A binder at this site had to cover exposed hydrophobic side chains on helices, accommodate acidic and basic residues around them, and meet the hydrogen-bonding groups of a neighbouring strand. The target was a predicted HicB-family nuclease of the RNase H fold from Synergistales, and the binder was a nanobody. All structures here were modelled, so every effect on binding is a prediction, not a measurement.

Target sequence: MSRSDRYRYPAILGYDVPTGRYYVLWPDLPGCTTTADTEDQALGNAQEAMSLHLWGMEDDGDPIPPPTPIQHLNLSEYEEDGNKFVVILVEIWMPSFRERMATKQRKEQVNASA

Starting nanobody: QVQLVESGGGLVQAGDSLRVSCAGSGFTFRKYAVGWFRQAPGKEREFVASINLLDITEYADSVRGRFTISRDNAESMMYLQMNSLKPEDTAVYYCAAKKYGYNLGLVGGDDAYWGQGTQVTVSS

Predicted structure:
Amino acid sequence: MSRSDRYRYPAILGYDVPTGRYYVLWPDLPGCTTTADTEDQALGNAQEAMSLHLWGMEDDGDPIPPPTPIQHLNLSEYEEDGNKFVVILVEIWMPSFRERMATKQRKEQVNASA
Amino acid sequence: QVQLVESGGGLVQAGDSLRVSCAGSGFTFRKYAVGWFRQAPGKEREFVASINLLDITEYADSVRGRFTISRDNAESMMYLQMNSLKPEDTAVYYCAAKKYGYNLGLVGGDDAYWGQGTQVTVSS
Repeated sequence: MSRSDRYRYPAILGYDVPTGRYYVLWPDLPGCTTTADTEDQALGNAQEAMSLHLWGMEDDGDPIPPPTPIQHLNLSEYEEDGNKFVVILVEIWMPSFRERMATKQRKEQVNASA
Repeated sequence: QVQLVESGGGLVQAGDSLRVSCAGSGFTFRKYAVGWFRQAPGKEREFVASINLLDITEYADSVRGRFTISRDNAESMMYLQMNSLKPEDTAVYYCAAKKYGYNLGLVGGDDAYWGQGTQVTVSS
């Protein structure tokens, strides 16, 4: 089971005019998504959402797909939506996130025992 | 095998409070973001609230400050406390769950597990 301390993936940061909300999607991480009311919140949520998704894949022993290099990224699907979007690179540091999840699990075990 | 079962819906007066519940079975409940959507007659299903594995919550603007989502992982339960109810809150309320989800604002039909719904009716 190969896991990394650092992950970096391209993501689509878009704006949905009908709802007025920002969204983030990862072409290489199906099911990893987040939304927010502001661009700043969307960037912060993207860090957290990607960390949680990859932590879950590690925890389940799922194979983690490699990131697509920018020169090979296919954006046609996202252009067809008609929304304005940009491609961002999201990079995370997993050891601190893993410790945060381990602490939460210990607290839940202690509370269940009390 | 995943099941989500809502309960606690009913008929109440405007201004009243109501608590709906969602029981999860057939999966490791604590590994899922869980939340509520609602659908009024003739309208599309809309997001109401969610809570993820980190206990981070999100609310639709229309319910923020009036509704509170919570979860009990030991009992595999999720709750929605609805205060200061309005006639426009009338809908079928659906429980949803997504493994390792951060929030549920983009969750579609195939991205999550869904319950069968519980009716909440708020009379004026």

Numbering runs sequentially along each chain, without an antibody numbering scheme. Each candidate was made from the incumbent, the best design so far, and all mutations were in the binder.

## Candidate 1

With L53F, Y100R and Y102F, predicted binding deteriorated sharply from the starting design. Binder Tyr100 had lain against target Trp55, Gly56 and Asp60. Arginine formed salt bridges with target Asp60 and Asp62 but left Trp55, which binder Phe53 now touched. Phe102 kept its predecessor's packing. The new charge pairs may have been a poor exchange for an aromatic ring.

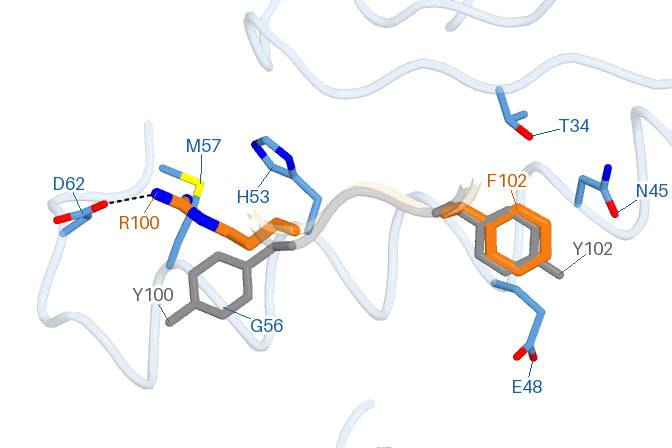
Y100R and Y102F near target Asn45, Glu48, Gly56 and Asp62, with old side chains gray, new ones orange and target residues blue. Dashes in these pictures mark polar contacts in a single prediction; the discussion ignores those that don't recur across predictions.

## Candidate 2

For L54Q and D55N, the model expected binding to fall steeply. Binder Leu54 had nestled against target Phe97, Arg100 and Met101; of these, glutamine kept only Met101. Neutral Asn55 could not maintain the binder's salt bridge to target Lys104. Either loss could have mattered.

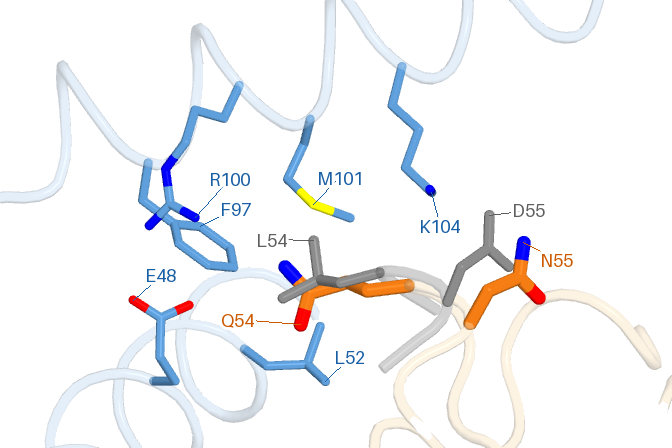
L54Q and D55N near target Phe97, Arg100, Met101 and Lys104.

## Candidate 3

Relative to the incumbent, L54Q with K98R was predicted to bind about the same, and was not kept. Binder Gln54 again lost packing, while Arg98 preserved a hydrogen bond to the backbone of target Gly31. Unless Arg98 was compensating, this pointed to D55N as the costlier mutation in candidate 2.

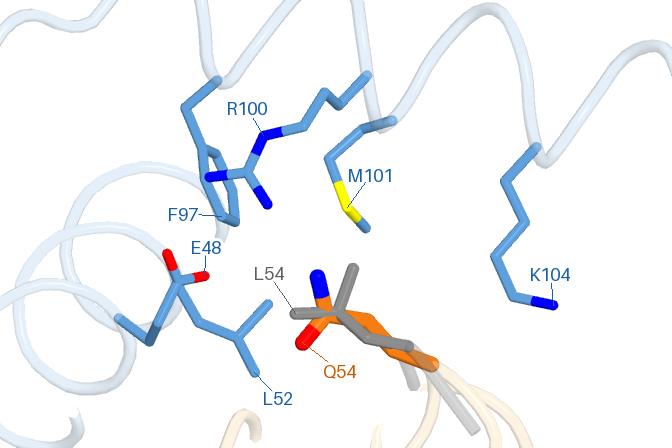
L54Q near target Phe97, Arg100 and Met101.

## Candidate 4

With I56R and D110E, predicted binding improved, giving a new incumbent. Binder Ile56 had only grazed the target, whereas arginine formed a salt bridge with target Glu48, despite the nearby positive charge of target Arg100. Binder position 110 made no lasting contact in either form, so the arginine seemed the likelier contributor.

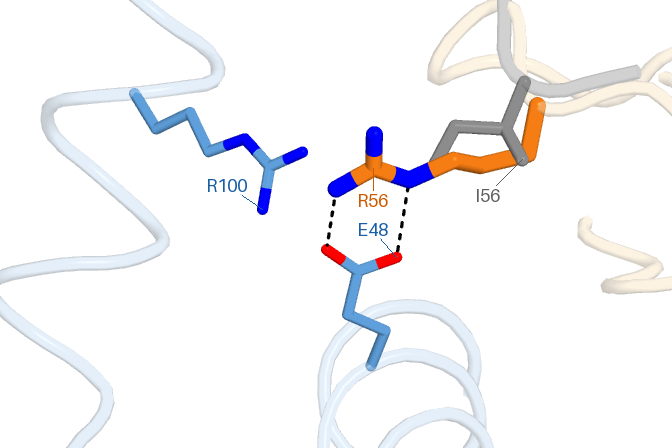
I56R near target Glu48 and Arg100.

## Candidate 5

For K31S and Y100I, the model expected a large fall in binding. No reliable pose emerged. The mutations removed binder Lys31, which had paired with target Asp59, and the ring that had rested on target Trp55 and Gly56, but their effects could not be separated.

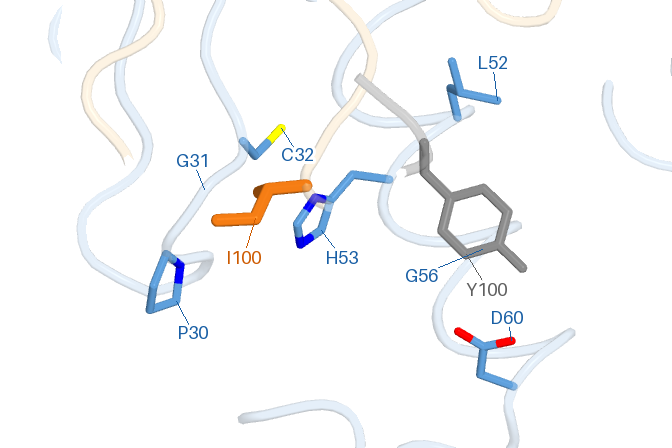
Y100I, laid onto the incumbent's pose, near target Leu52, Gly56 and Asp60.

## Candidate 6

Relative to the incumbent, L54I with Y102I was predicted to bind far worse. Binder Ile54 lost touch with target Phe97. Ile102 still packed widely but lacked tyrosine's hydrogen bond to target Glu48, suggesting that hydrophobic contact alone did not satisfy this partly polar patch.

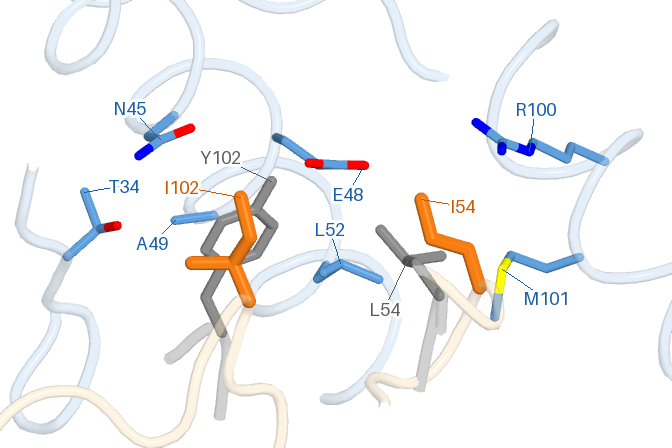
Y102I and L54I near target Asn45, Glu48, Leu52 and Met101.

## Candidate 7

With L53P, N103Q and V107I, predicted binding improved, and all three were carried forward. Binder Pro53 stayed against target Leu52, Gln103 preserved the hydrogen bonds to target Thr34 and Thr35, and Ile107 made no lasting contact. Elsewhere, binder Arg30 and Asn73 gained hydrogen bonds to target Gln105 and Glu108, respectively. Proline may have stiffened its loop favorably, but the local contacts did not explain the gain.

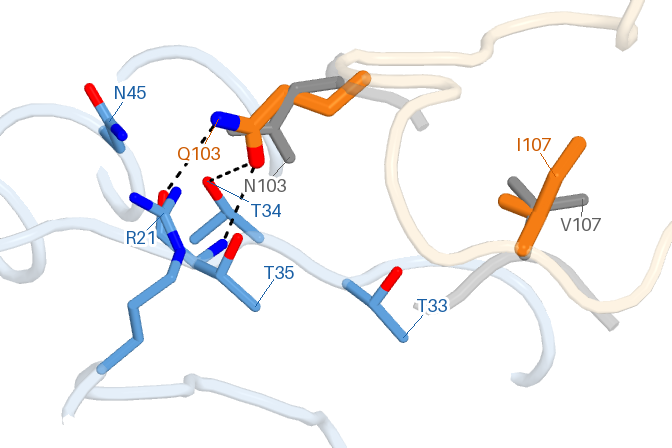
N103Q and V107I near target Thr33, Thr34 and Thr35.

## Candidate 8

For Y100E and Y102N, the model expected binding to drop sharply. Binder Glu100 exchanged tyrosine's contacts with target Gly56, Met57 and Asp60 for packing on Leu52, and Asn102 no longer held target Asn45, Glu48 or Ala49. Losing both rings, while adding negative charge near an acidic helix, plausibly explained the result.

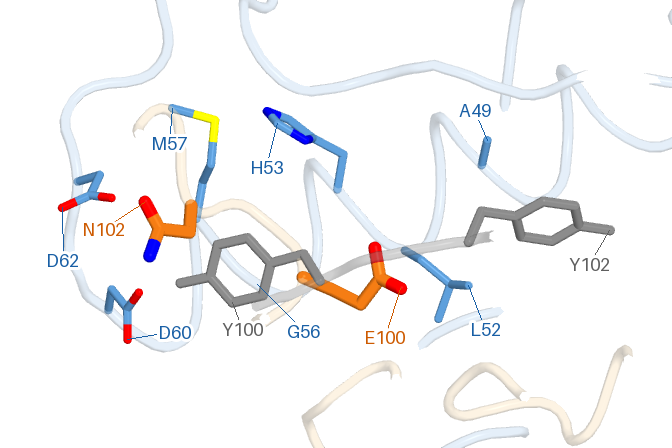
Y100E and Y102N near target Ala49, Leu52, Gly56 and Asp60.

## Candidate 9

Relative to the incumbent, R56I, Y100L and G101V together were predicted to bind much worse. Restoring binder Ile56 removed the salt bridge to target Glu48. Leu100 touched target Leu52 and Gly56 but lost tyrosine's hydrogen bonds, while Val101, like the glycine before it, only brushed target Leu52.

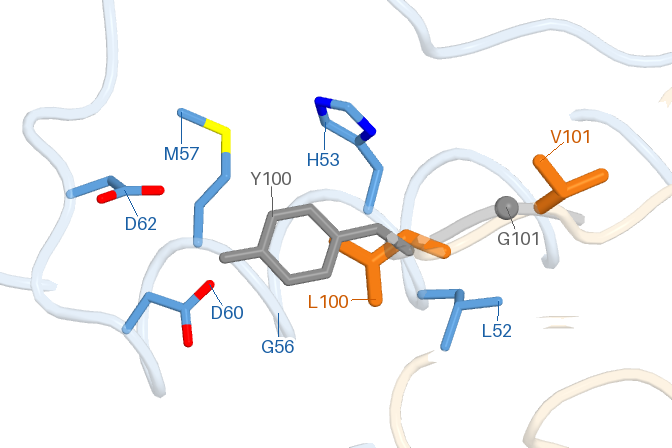
Y100L and G101V near target Leu52, Gly56 and Asp60.

## Candidate 10

With D55Q and Q103I, predicted binding deteriorated greatly. Binder Gln55 traded the salt bridge with target Lys104 for a hydrogen bond to target Glu108. Isoleucine has no polar side-chain group, and binder position 103 lost its hydrogen bonds to target Thr34 and the Thr35 backbone. Both losses may have counted.

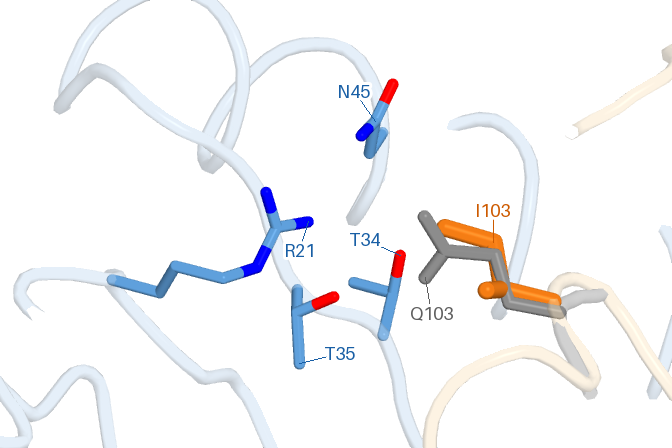
Q103I near target Thr34, Thr35 and Asn45.

## Candidate 11

For Y100F and G101T, the model expected binding to rise, and this became the incumbent. Binder Phe100 gave up hydrogen bonds to target Gly56 and Asp60 and settled against Leu52, Trp55, Gly56 and Asp59. Binder Thr101 only skimmed target Leu52. This suggested that the ring mattered more than the hydroxyl at position 100: a glycine leaves room on a helix for a flat side chain.

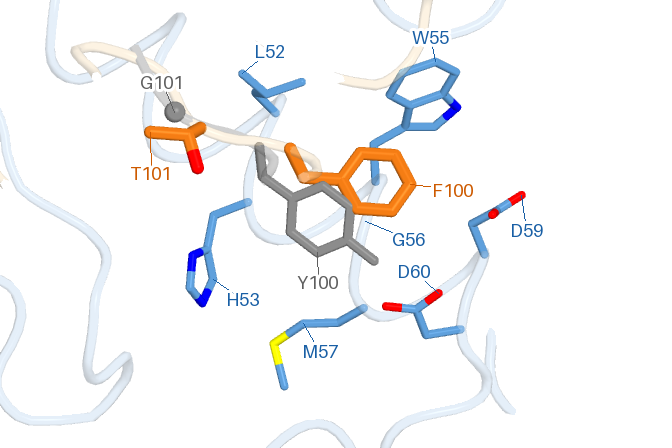
Y100F and G101T near target Leu52, Trp55, Gly56 and Asp59.

## Candidate 12

Relative to the incumbent, F100L, Y102L and L106I together were predicted to bind far worse. The binder shifted, leaving Leu100 against target His53 and Leu102 with only a backbone hydrogen bond to target Thr33. Ile106 lost leucine's packing on target Thr33, Thr34 and Thr35. Similar hydrophobicity apparently could not replace shape.

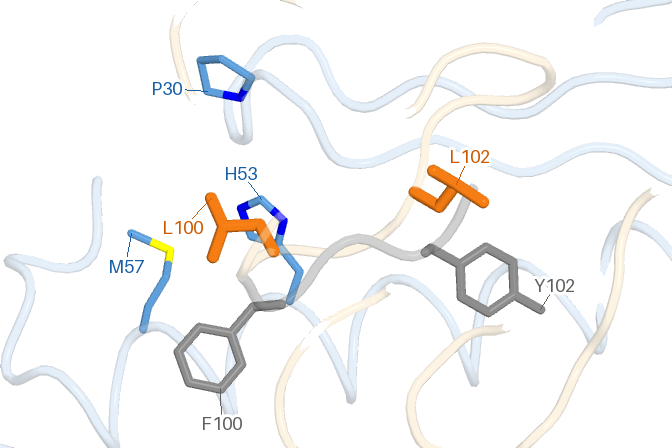
Y102L and F100L, with the old binder laid onto the new pose, near target Pro30, His53 and Met57.

## Candidate 13

With K31M, D55E and I107E, predicted binding deteriorated severely. The model could not place the binder reliably. Met31 removed the charge that had paired with target Asp59, Glu55 lengthened the partner of target Lys104, and Glu107 added charge where isoleucine had grazed target Thr33. The cause remained unresolved.

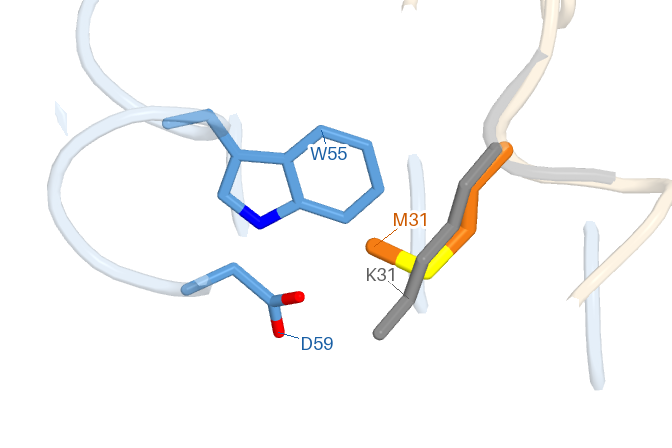
K31M, laid onto the incumbent's pose, near target Trp55 and Asp59.

## Candidate 14

For D55L, Y102P and L106G, the model expected a steep fall in binding. Again there was no trustworthy pose. The binder had lost the acid facing target Lys104, the ring over target Asn45 and Glu48, and the leucine covering the target's strand; proline and glycine may also have disturbed CDR3.

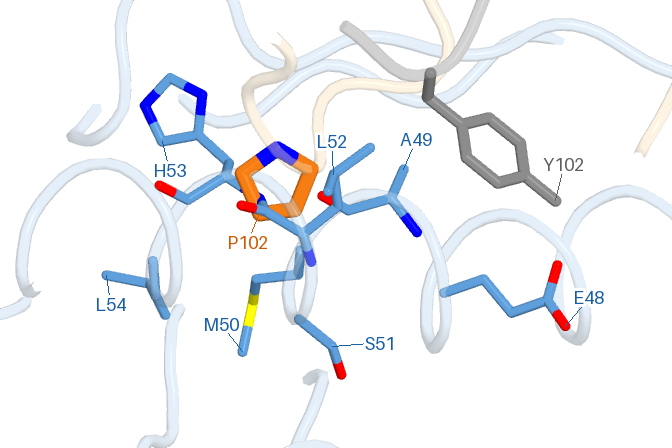
Y102P, laid onto the incumbent's pose, near target Glu48, Ala49 and Leu52.

## Candidate 15

Relative to the incumbent, L54I with Y102I was predicted to bind far worse, as in candidate 6. This time binder Ile54 kept all of leucine's partners. Ile102 retained only packing on target Glu48 and Ala49, without hydrogen bonds, making the missing tyrosine the stronger suspect.

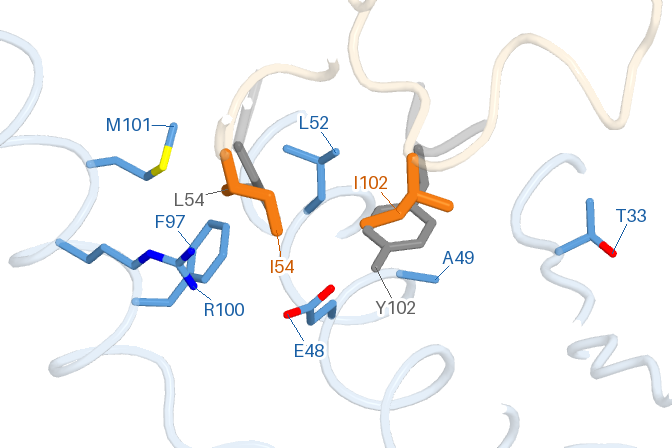
Y102I and L54I near target Glu48, Ala49, Phe97 and Met101.

## Candidate 16

With R30I, R56E and L106H, predicted binding deteriorated sharply. Binder Ile30 lost arginine's hydrogen bond to target Gln105. Arg56 had by now retained only glancing contacts, but glutamate there brought a probably repulsive charge close to target Glu48. Binder His106 replaced packing on the strand with hydrogen bonds to target Arg21 and Thr35.

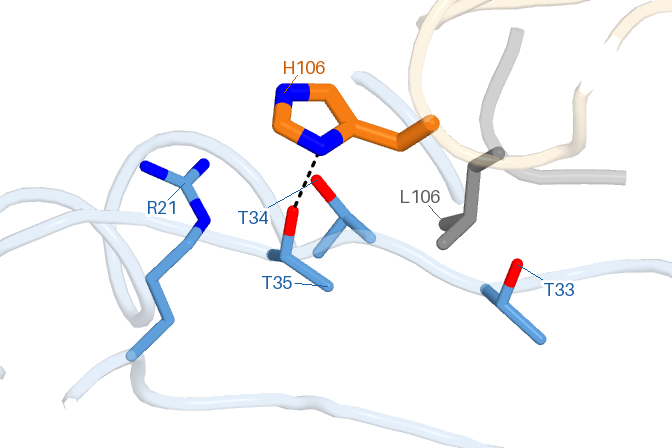
L106H near target Arg21, Thr33, Thr34 and Thr35.

## Candidate 17

For T101A and Y102M, the model expected binding to fall a long way. Binder position 101 remained marginal. Met102 packed on target Asn45, Glu48 and Ala49, but lost tyrosine's hydrogen bonds and its reach to target Thr34 and Leu52, which probably accounted for the decline.

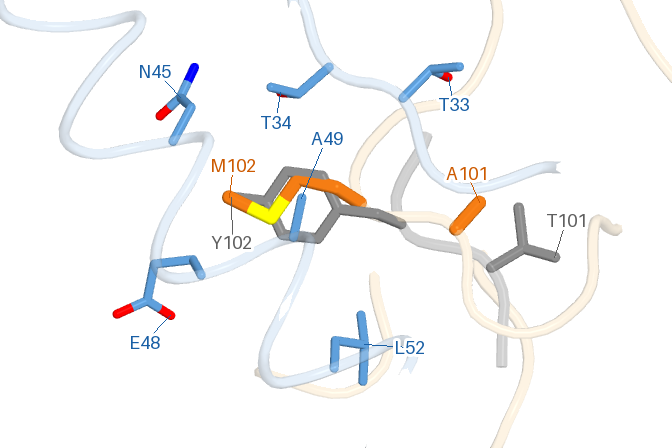
Y102M and T101A near target Thr34, Asn45, Glu48 and Leu52.

## What the predictions favor

Candidate 11 was the overall best, with a confidently modelled interface and far better predicted binding than the start. It carried L53P, I56R, Y100F, G101T, N103Q, V107I and D110E.

Final nanobody: QVQLVESGGGLVQAGDSLRVSCAGSGFTFRKYAVGWFRQAPGKEREFVASINPLDRTEYADSVRGRFTISRDNAESMMYLQMNSLKPEDTAVYYCAAKKFTYQLGLIGGEDAYWGQGTQVTVSS

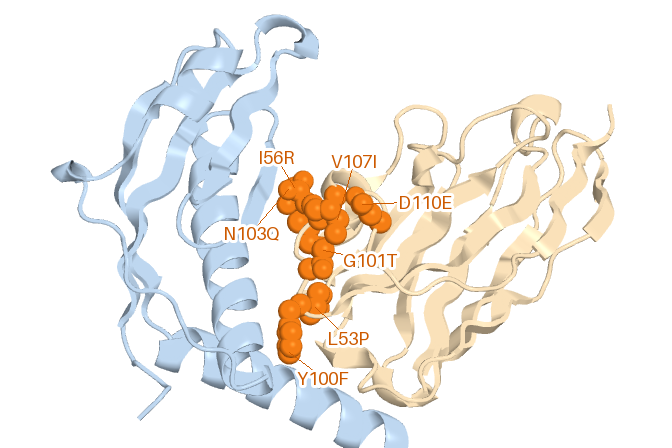
The final complex, with the target pale blue, the binder pale orange and side chains differing from the start as orange spheres.

Because mutations came in groups, each position's role is an inference. In CDR3, the predictions favor an aromatic ring at 100, with phenylalanine lying on target Leu52, Trp55 and Gly56, and tyrosine at 102, both packing and hydrogen-bonding at target Asn45 and Glu48. The target's strand appears to suit an amide at binder 103 and leucine at 106.

Around that core, they favor binder Asp55 opposite target Lys104, Lys31 and Lys99 opposite target Asp59 and Asp60, and Arg30 and Asn73 bonding to target Gln105 and Glu108. Binder Pro53 and Leu54 covered the hydrophobic surface around target Leu52 and Met101, although position 54 seemed more forgiving. Arginine at 56 accompanied a gain, but its salt bridge did not persist.

The predictions argue against non-aromatic residues at binder 100 or 102, removing the charge at 31 or 55, placing an acid beside target Glu48, and trading well-fitted packing for extra polar contacts.